Q: The target is a MazG nucleotide pyrophosphohydrolase domain-containing protein from Desulfosporosinus.

Target sequence: MRINVVSDVCEELQKAMKVNQLFSSPHHGYAIILEELDELWDEVKKREPDMKNMRAEAVQVAAMAVKFIFSMENNWNPSPRREWNGEKILQNEVKCRQCKYTSLTAEQLAEIKGDPCNTCHDLSNWKPKEAEAQ

Starting minibinder: GDGPSVPITREEARALLRAAGRPFPPEANDPDAHFVAVRLERPDGIVYRLLIFIPDLPRPRTFWLRPQ

Backbone model:
Amino acid sequence: MRINVVSDVCEELQKAMKVNQLFSSPHHGYAIILEELDELWDEVKKREPDMKNMRAEAVQVAAMAVKFIFSMENNWNPSPRREWNGEKILQNEVKCRQCKYTSLTAEQLAEIKGDPCNTCHDLSNWKPKEAEAQ
Amino acid sequence: GDGPSVPITREEARALLRAAGRPFPPEANDPDAHFVAVRLERPDGIVYRLLIFIPDLPRPRTFWLRPQ
Repeated sequence: MRINVVSDVCEELQKAMKVNQLFSSPHHGYAIILEELDELWDEVKKREPDMKNMRAEAVQVAAMAVKFIFSMENNWNPSPRREWNGEKILQNEVKCRQCKYTSLTAEQLAEIKGDPCNTCHDLSNWKPKEAEAQ
Repeated sequence: GDGPSVPITREEARALLRAAGRPFPPEANDPDAHFVAVRLERPDGIVYRLLIFIPDLPRPRTFWLRPQ
């Protein structure tokens, strides 16, 4: 077993820590590990996998698992939420937060037999939240 | 790869699914649900991997979404 395997994992961990500090939650860390594992699978499933690519993805999986442990032992990083870079997707976010349909419960959605947000284009289905009784 | 990932709100997850023409799962209205989006830069464009964690389910719901 080559010693440079572990040092490669440490290098990728250091790179990951420069870009993003600790994971902010177990859900966050799980999502990232799963993505790296799927990227490894994308290489493994090929008829002729590229050995360098496969090795690199496996190193990423290991590095993110280590980052998960560091994040857990340091009580996660509740850092400010990064701006969600889907600007086009969120362009109506302020108005959508005021819409009655975005806060419906599962029971309420079942009563109307669907989710109006699934067919909403440019606020076409928007309706104001009902006023609370005072 | 290296894409920014953040916990997002239910409203943001709903907007992301709507933009991709996908229904919002009713079980994701569980008040203890968690949402994480991973932005993936690929040769053919940006893909968002949305995970919805629902406490009583054995696995998160996962979506690969392309914004319009």

A: All the structures and binding outcomes here are computed predictions, not measurements.

Q: How do the binder mutations V6L and V38I change binding?

A: They boost predicted binding, and this mutant becomes the baseline. On strand 2, V38 only grazes the target's A31 and I32, whereas I38 packs against both and E35. On strand 1, residue 6 moves from target R82 to W84. The larger side chains may fit more snugly, but the pose shifts and neither is tested alone.

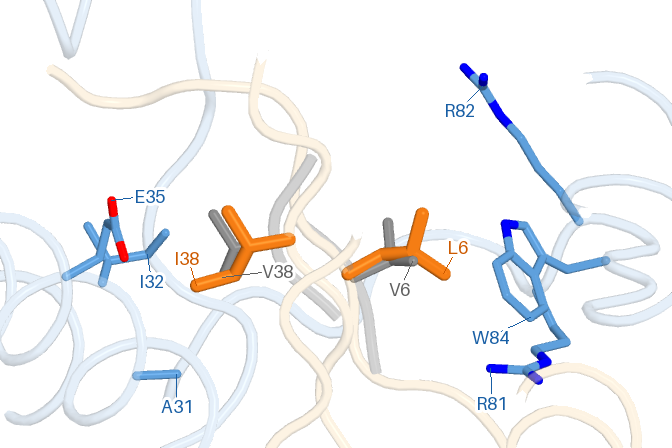
V38I and V6L near target A31, I32, E35, R82 and W84, with old side chains gray, new ones orange and target residues blue. The close-ups each come from a single predicted structure, whose polar contacts are dashed; the text counts only contacts that most of the models share.

Q: Consider L6V with H34T. Does the pair raise, lower or preserve binding?

A: It preserves predicted binding, and the baseline stays. V6 touches target R82 as well as W84, and strand 2's T34 meets target H27 as the histidine does. Both positions seem to allow some variation.

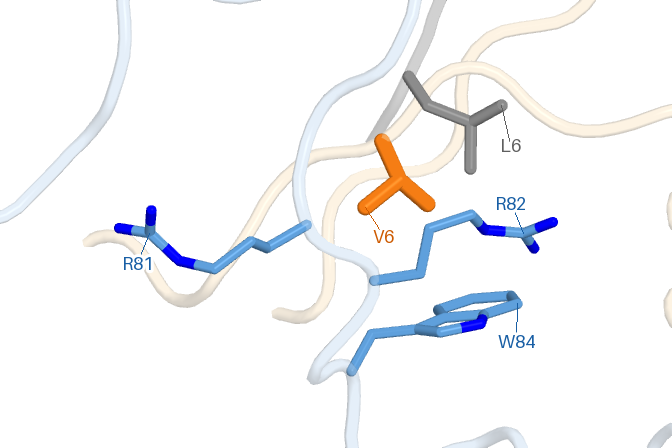
L6V beside target R81, R82 and W84.

Q: Do S5A and Y48F make a weaker binder?

A: Not weaker, just about equivalent in the model, so neither is kept. A5 still touches target I32 and hydrogen-bonds to H28, using its backbone. On strand 3, residue 48 trades a hydrogen bond to target E93 for packing against W84, G86, I89 and L90, perhaps an even exchange.

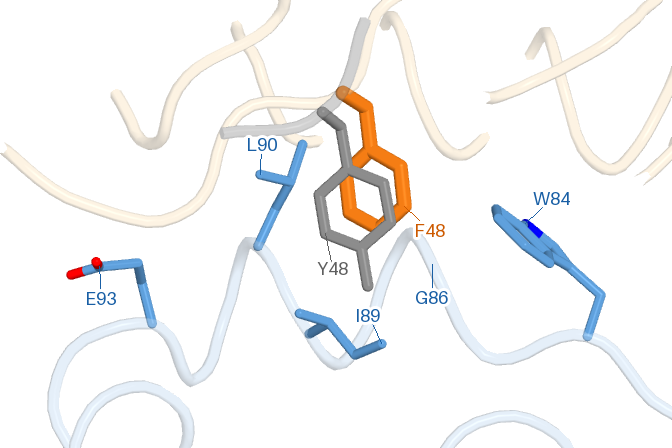
Y48F with target W84, G86, I89, L90 and E93.

Q: Does F53L favor binding or disfavor it?

A: Neither, the prediction suggests, so F53 stays. The pose shifts, but leucine at this strand 3 position rests against the same target rings, H27 and Y30. An aromatic side chain appears unnecessary.

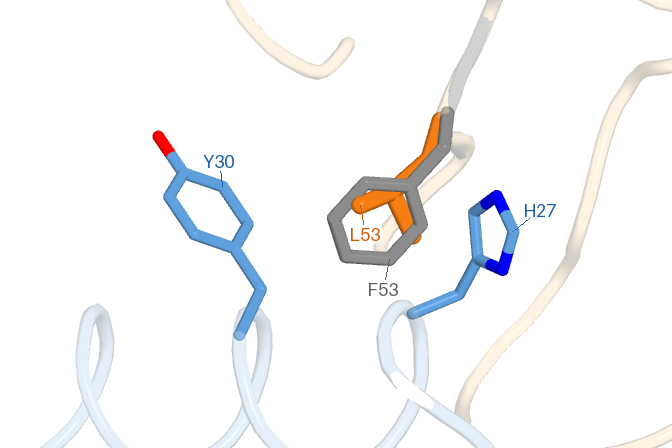
F53L near target H27 and Y30, with the old binder laid onto the new pose.

Q: What does F53K do to binding?

A: It sharply erodes predicted binding and is dropped. No reliable pose emerges. Since leucine is tolerated, the likely problem is putting a charge where the target's H27 and Y30 suit a nonpolar partner.

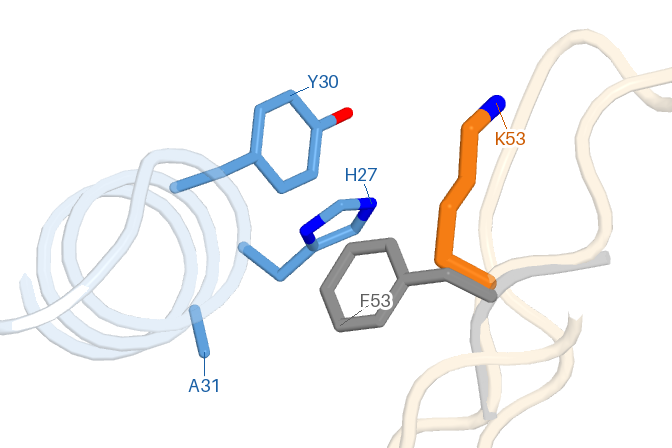
F53K laid onto the earlier pose, near target H27, Y30 and A31.

Q: Take R49L with P67G. Is binding raised, lowered or preserved?

A: Greatly lowered in the prediction, so the baseline stands. Strand 3's R49 lies against target L34 and forms salt bridges with E35 and D38, while loop residue P67 contacts target E93 and R97. The mutant cannot be placed with confidence, and either loss could be responsible.

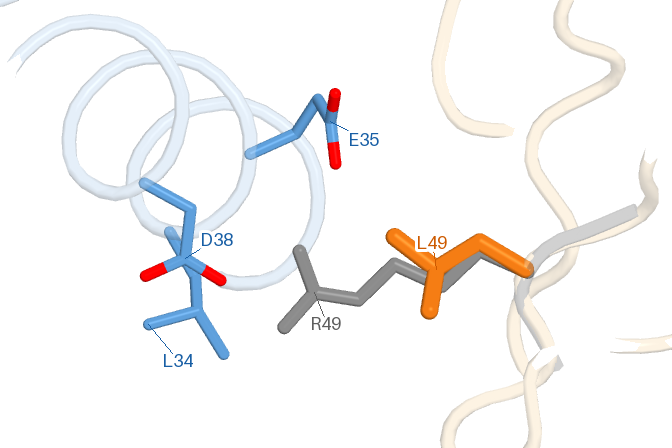
R49L laid onto the earlier pose, near target L34, E35 and D38.

Q: Does T62S weaken binding?

A: It is predicted to strengthen it, in fact, and joins the baseline. Neither side chain at this strand 4 position touches the target consistently. Binder F53 gains target A31 and binder L6 loses target W84, but the contacts do not clearly explain the improvement.

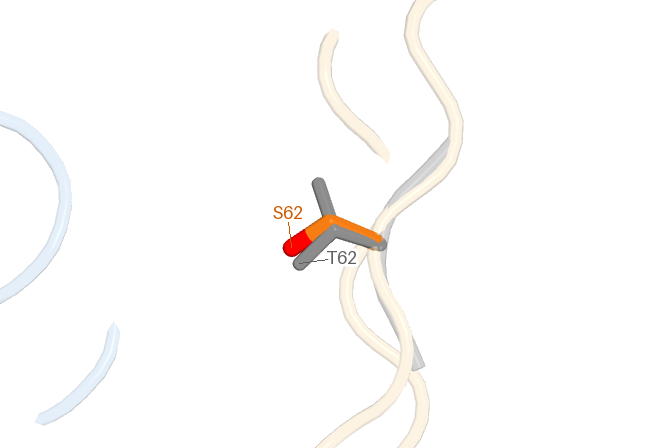
T62S, with the old binder laid onto the new pose and no target residue close enough to draw.

Q: Do S5R and R39H favor binding or disfavor it?

A: They strongly disfavor it in the model and are discarded. R5 loses serine's hydrogen bond to target H28, and the pose shifts. Residue 39, on strand 2, has no stable contact before or after, which casts suspicion on S5R without isolating it.

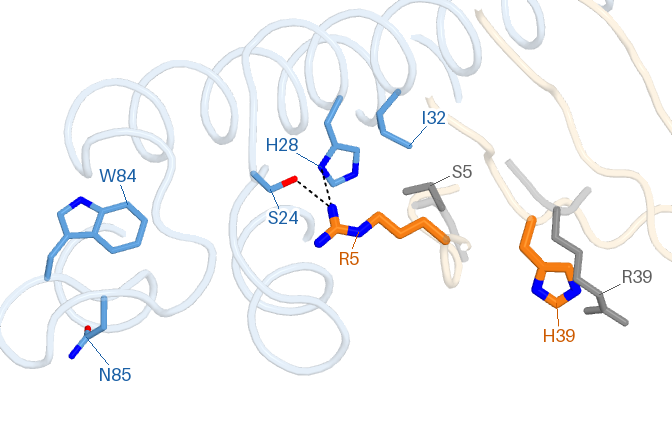
S5R and R39H with target S24, H28, I32, W84 and N85.

Q: Explain briefly how Y48I and L51I change binding.

A: They boost predicted binding, and both are carried forward. Along strand 3, residue 48 moves from target I89 to G86 and L90, while residue 51 stays against target A31. In the shifted pose, binder L6 gains target R82 and W84, and binder P7 gains target P80. The benefit may come from this overall reseating.

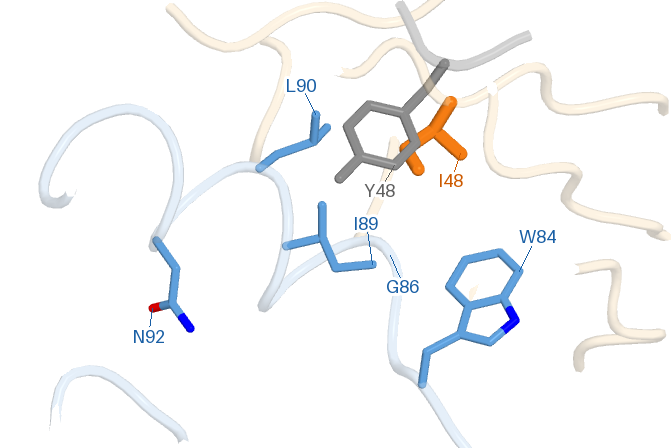
Y48I among target W84, G86, I89, L90 and N92.

Q: Consider S5H with I51W. Does binding rise, fall or hold?

A: Predicted binding falls steeply, so neither is kept. Both retain their contacts, with H5 adding target F23 and W51 adding target L34. However, the binder's G1 loses target Q60, and its D2 loses target M64 and K67. The extra bulk may dislodge the binder's N-terminus.

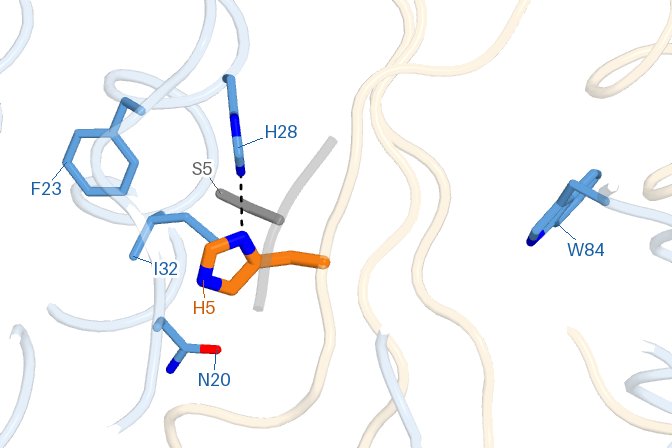
S5H near target N20, F23, H28 and I32.

Q: Is the binder weaker with L40E and R49K?

A: Yes, it is predicted to be weaker, and the baseline stays. K49 keeps the salt bridges to target E35 and D38 but loses the packing against L34. On strand 2, E40 replaces a leucine touching target E35 with a negative charge near E35 and E39, which probably repel it.

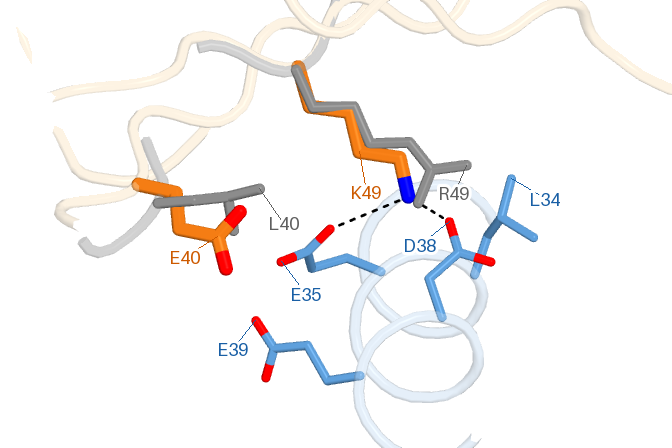
R49K and L40E facing target L34, E35, D38 and E39.

Q: Does R49Q alone favor or disfavor binding?

A: It disfavors predicted binding, so arginine remains. Neutral glutamine only brushes target E35 and D38, giving up the salt bridges and the L34 contact. This single mutation suggests that the acidic patch wants a positive partner.

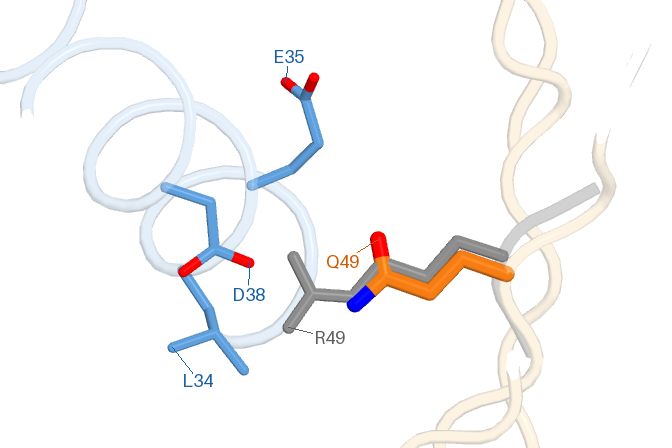
R49Q beside target L34, E35 and D38.

Q: How does G1A affect binding?

A: It leaves modelled binding about as is and is not adopted. The terminal glycine's backbone hydrogen-bonds to target E36 and Q60, whereas alanine makes no lasting contact. Those bonds apparently contribute little.

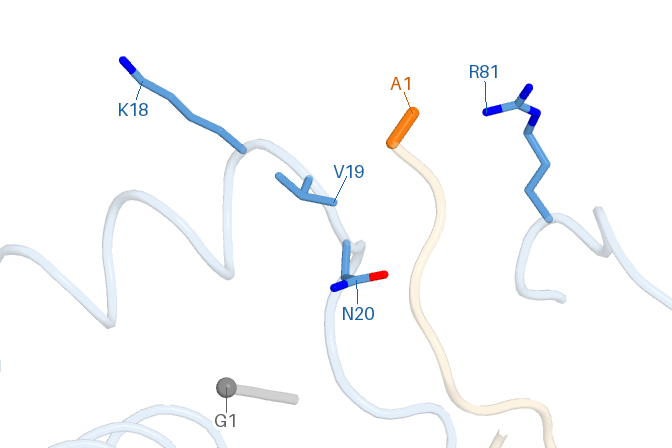
G1A near target K18, V19, N20 and R81, with the old binder laid onto the new pose.

Q: Do V36E and R39I raise, lower or preserve binding?

A: They lower predicted binding and are set aside. On strand 2, E36 keeps valine's contacts with target H28 and A31, adding H27 and a hydrogen bond to the H28 backbone. Partly burying a charge may outweigh those gains. I39 also loses the target W84 contact that R39 makes in this baseline, retaining I89.

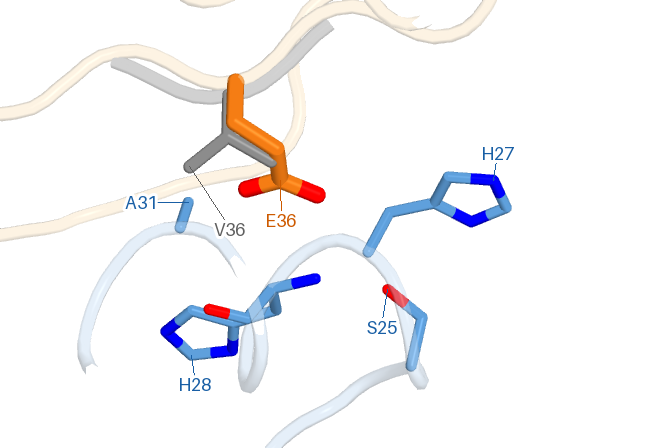
V36E with target S25, H27, H28 and A31.

Q: Would S5F with E12D make a weaker binder?

A: Yes, far weaker by prediction, so the baseline holds. F5 touches target H28 but loses the hydrogen bond and the I32 contact. On helix 1, the shorter D12 loses glutamate's salt bridge to target R82 and only skims L90. The pose shifts, and both mutations may contribute.

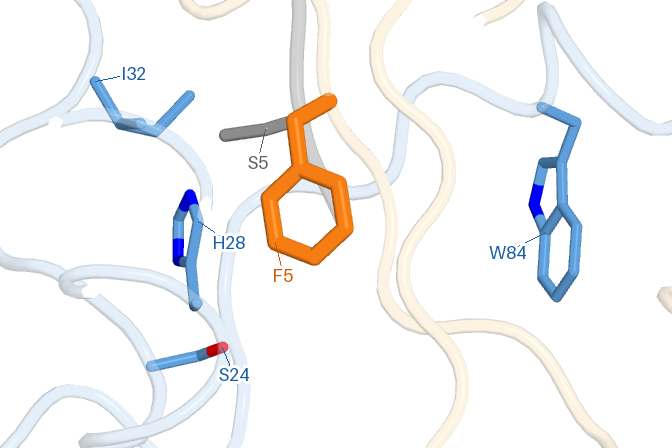
S5F near target S24, H28, I32 and W84.

Q: Is binding favored or disfavored by S5T with P60D?

A: Strongly disfavored in the model, and neither is kept. T5 retains serine's contacts with target H28 and I32, though nearby binder P4 and P7 lose contacts. Loop residue P60 rests against target Y30, which aspartate hardly reaches. Either threonine's added methyl or the lost proline packing could matter.

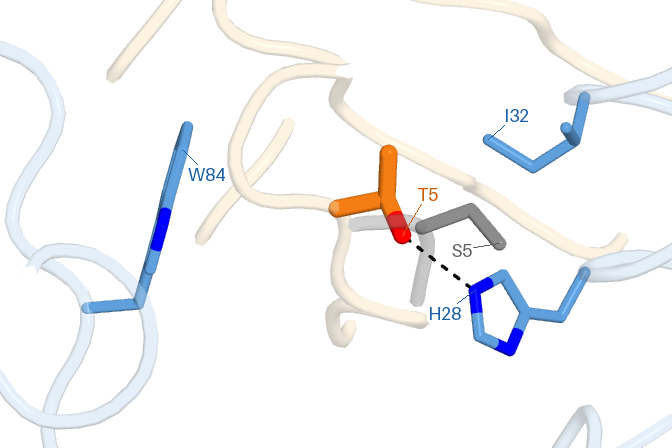
S5T beside target H28, I32 and W84.

Q: What happens to binding with D2R and S5F?

A: Predicted binding erodes, and the mutant is dropped. In the N-terminal loop, D2 hydrogen-bonds to target N20, touches M64 and pairs with K67. R2 instead pairs with target E36 and E39 in a shifted pose, while F5 again loses serine's hydrogen bond. The new salt bridges seem insufficient to compensate.

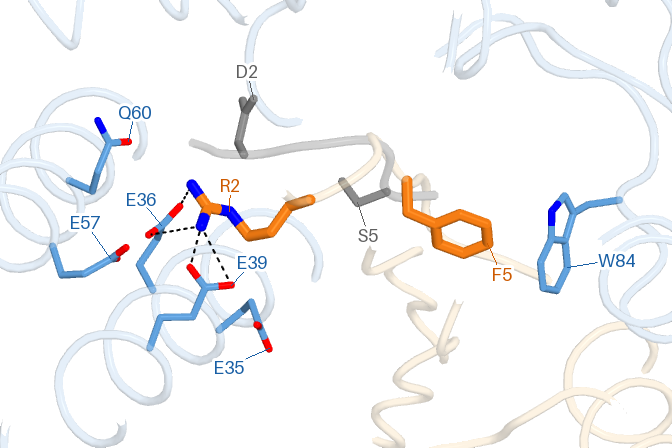
D2R and S5F near target E36, E39, Q60 and W84, with the old binder laid onto the new pose.

Q: Consider L6S with P7L. Does that raise, lower or preserve binding?

A: It lowers predicted binding severely and is not kept. In the baseline, L6 lies against target R82 and W84, while P7 touches target P80 and makes a backbone hydrogen bond to R82. The mutant has no dependable pose, possibly because strand 1 loses its hold on that target loop.

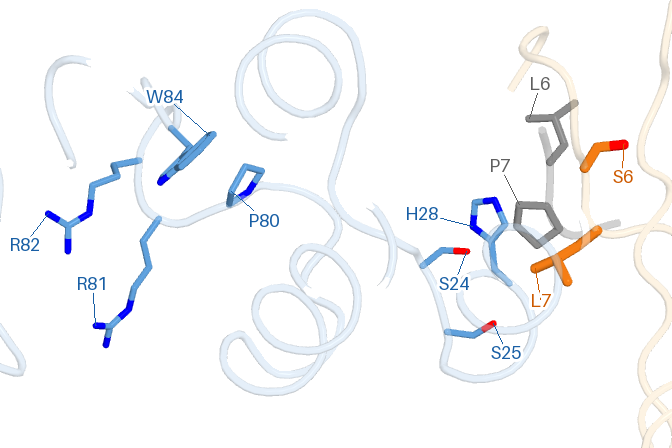
P7L and L6S with target H28, P80, R81, R82 and W84.

Q: Which design is best overall?

A: The one carrying V6L, V38I, Y48I, L51I and T62S. It is predicted to bind far better than the start, with a confidently modelled interface.

Final sequence: GDGPSLPITREEARALLRAAGRPFPPEANDPDAHFVAIRLERPDGIVIRLIIFIPDLPRPRSFWLRPQ

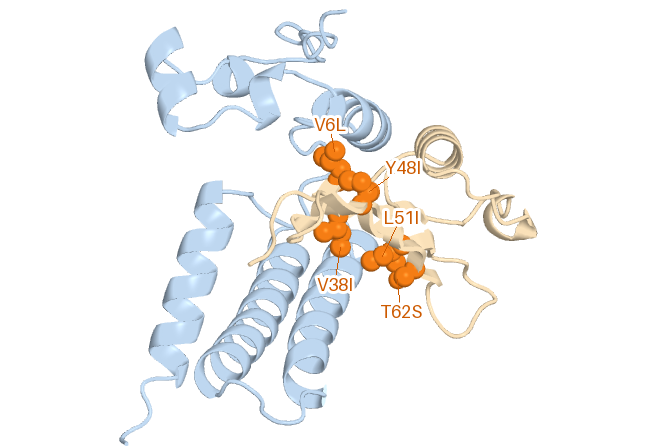
The final complex, with the target pale blue, the binder pale orange and side chains that differ from the start as orange spheres.

Q: What does this target want from a binder?

A: The predictions favor a largely nonpolar sheet face, with binder V36, I38, I51 and F53 against the target helix spanning H27 to E35, and I48 against target G86 and L90. The clearest preferences are a hydrophobic residue at binder position 53, where leucine also serves, and arginine at 49 for target E35 and D38. Serine at 62 is favored for reasons that remain unclear.

Less certainly, since the evidence comes from paired mutations, they favor a small serine or alanine at binder position 5, leucine or valine at 6 followed by proline against the target's P80 to W84 loop, and proline at 60. They argue against lysine at binder position 53 and losing the charge at 49, and probably against bulk at 5 or acidic residues at 36, 40 and 60.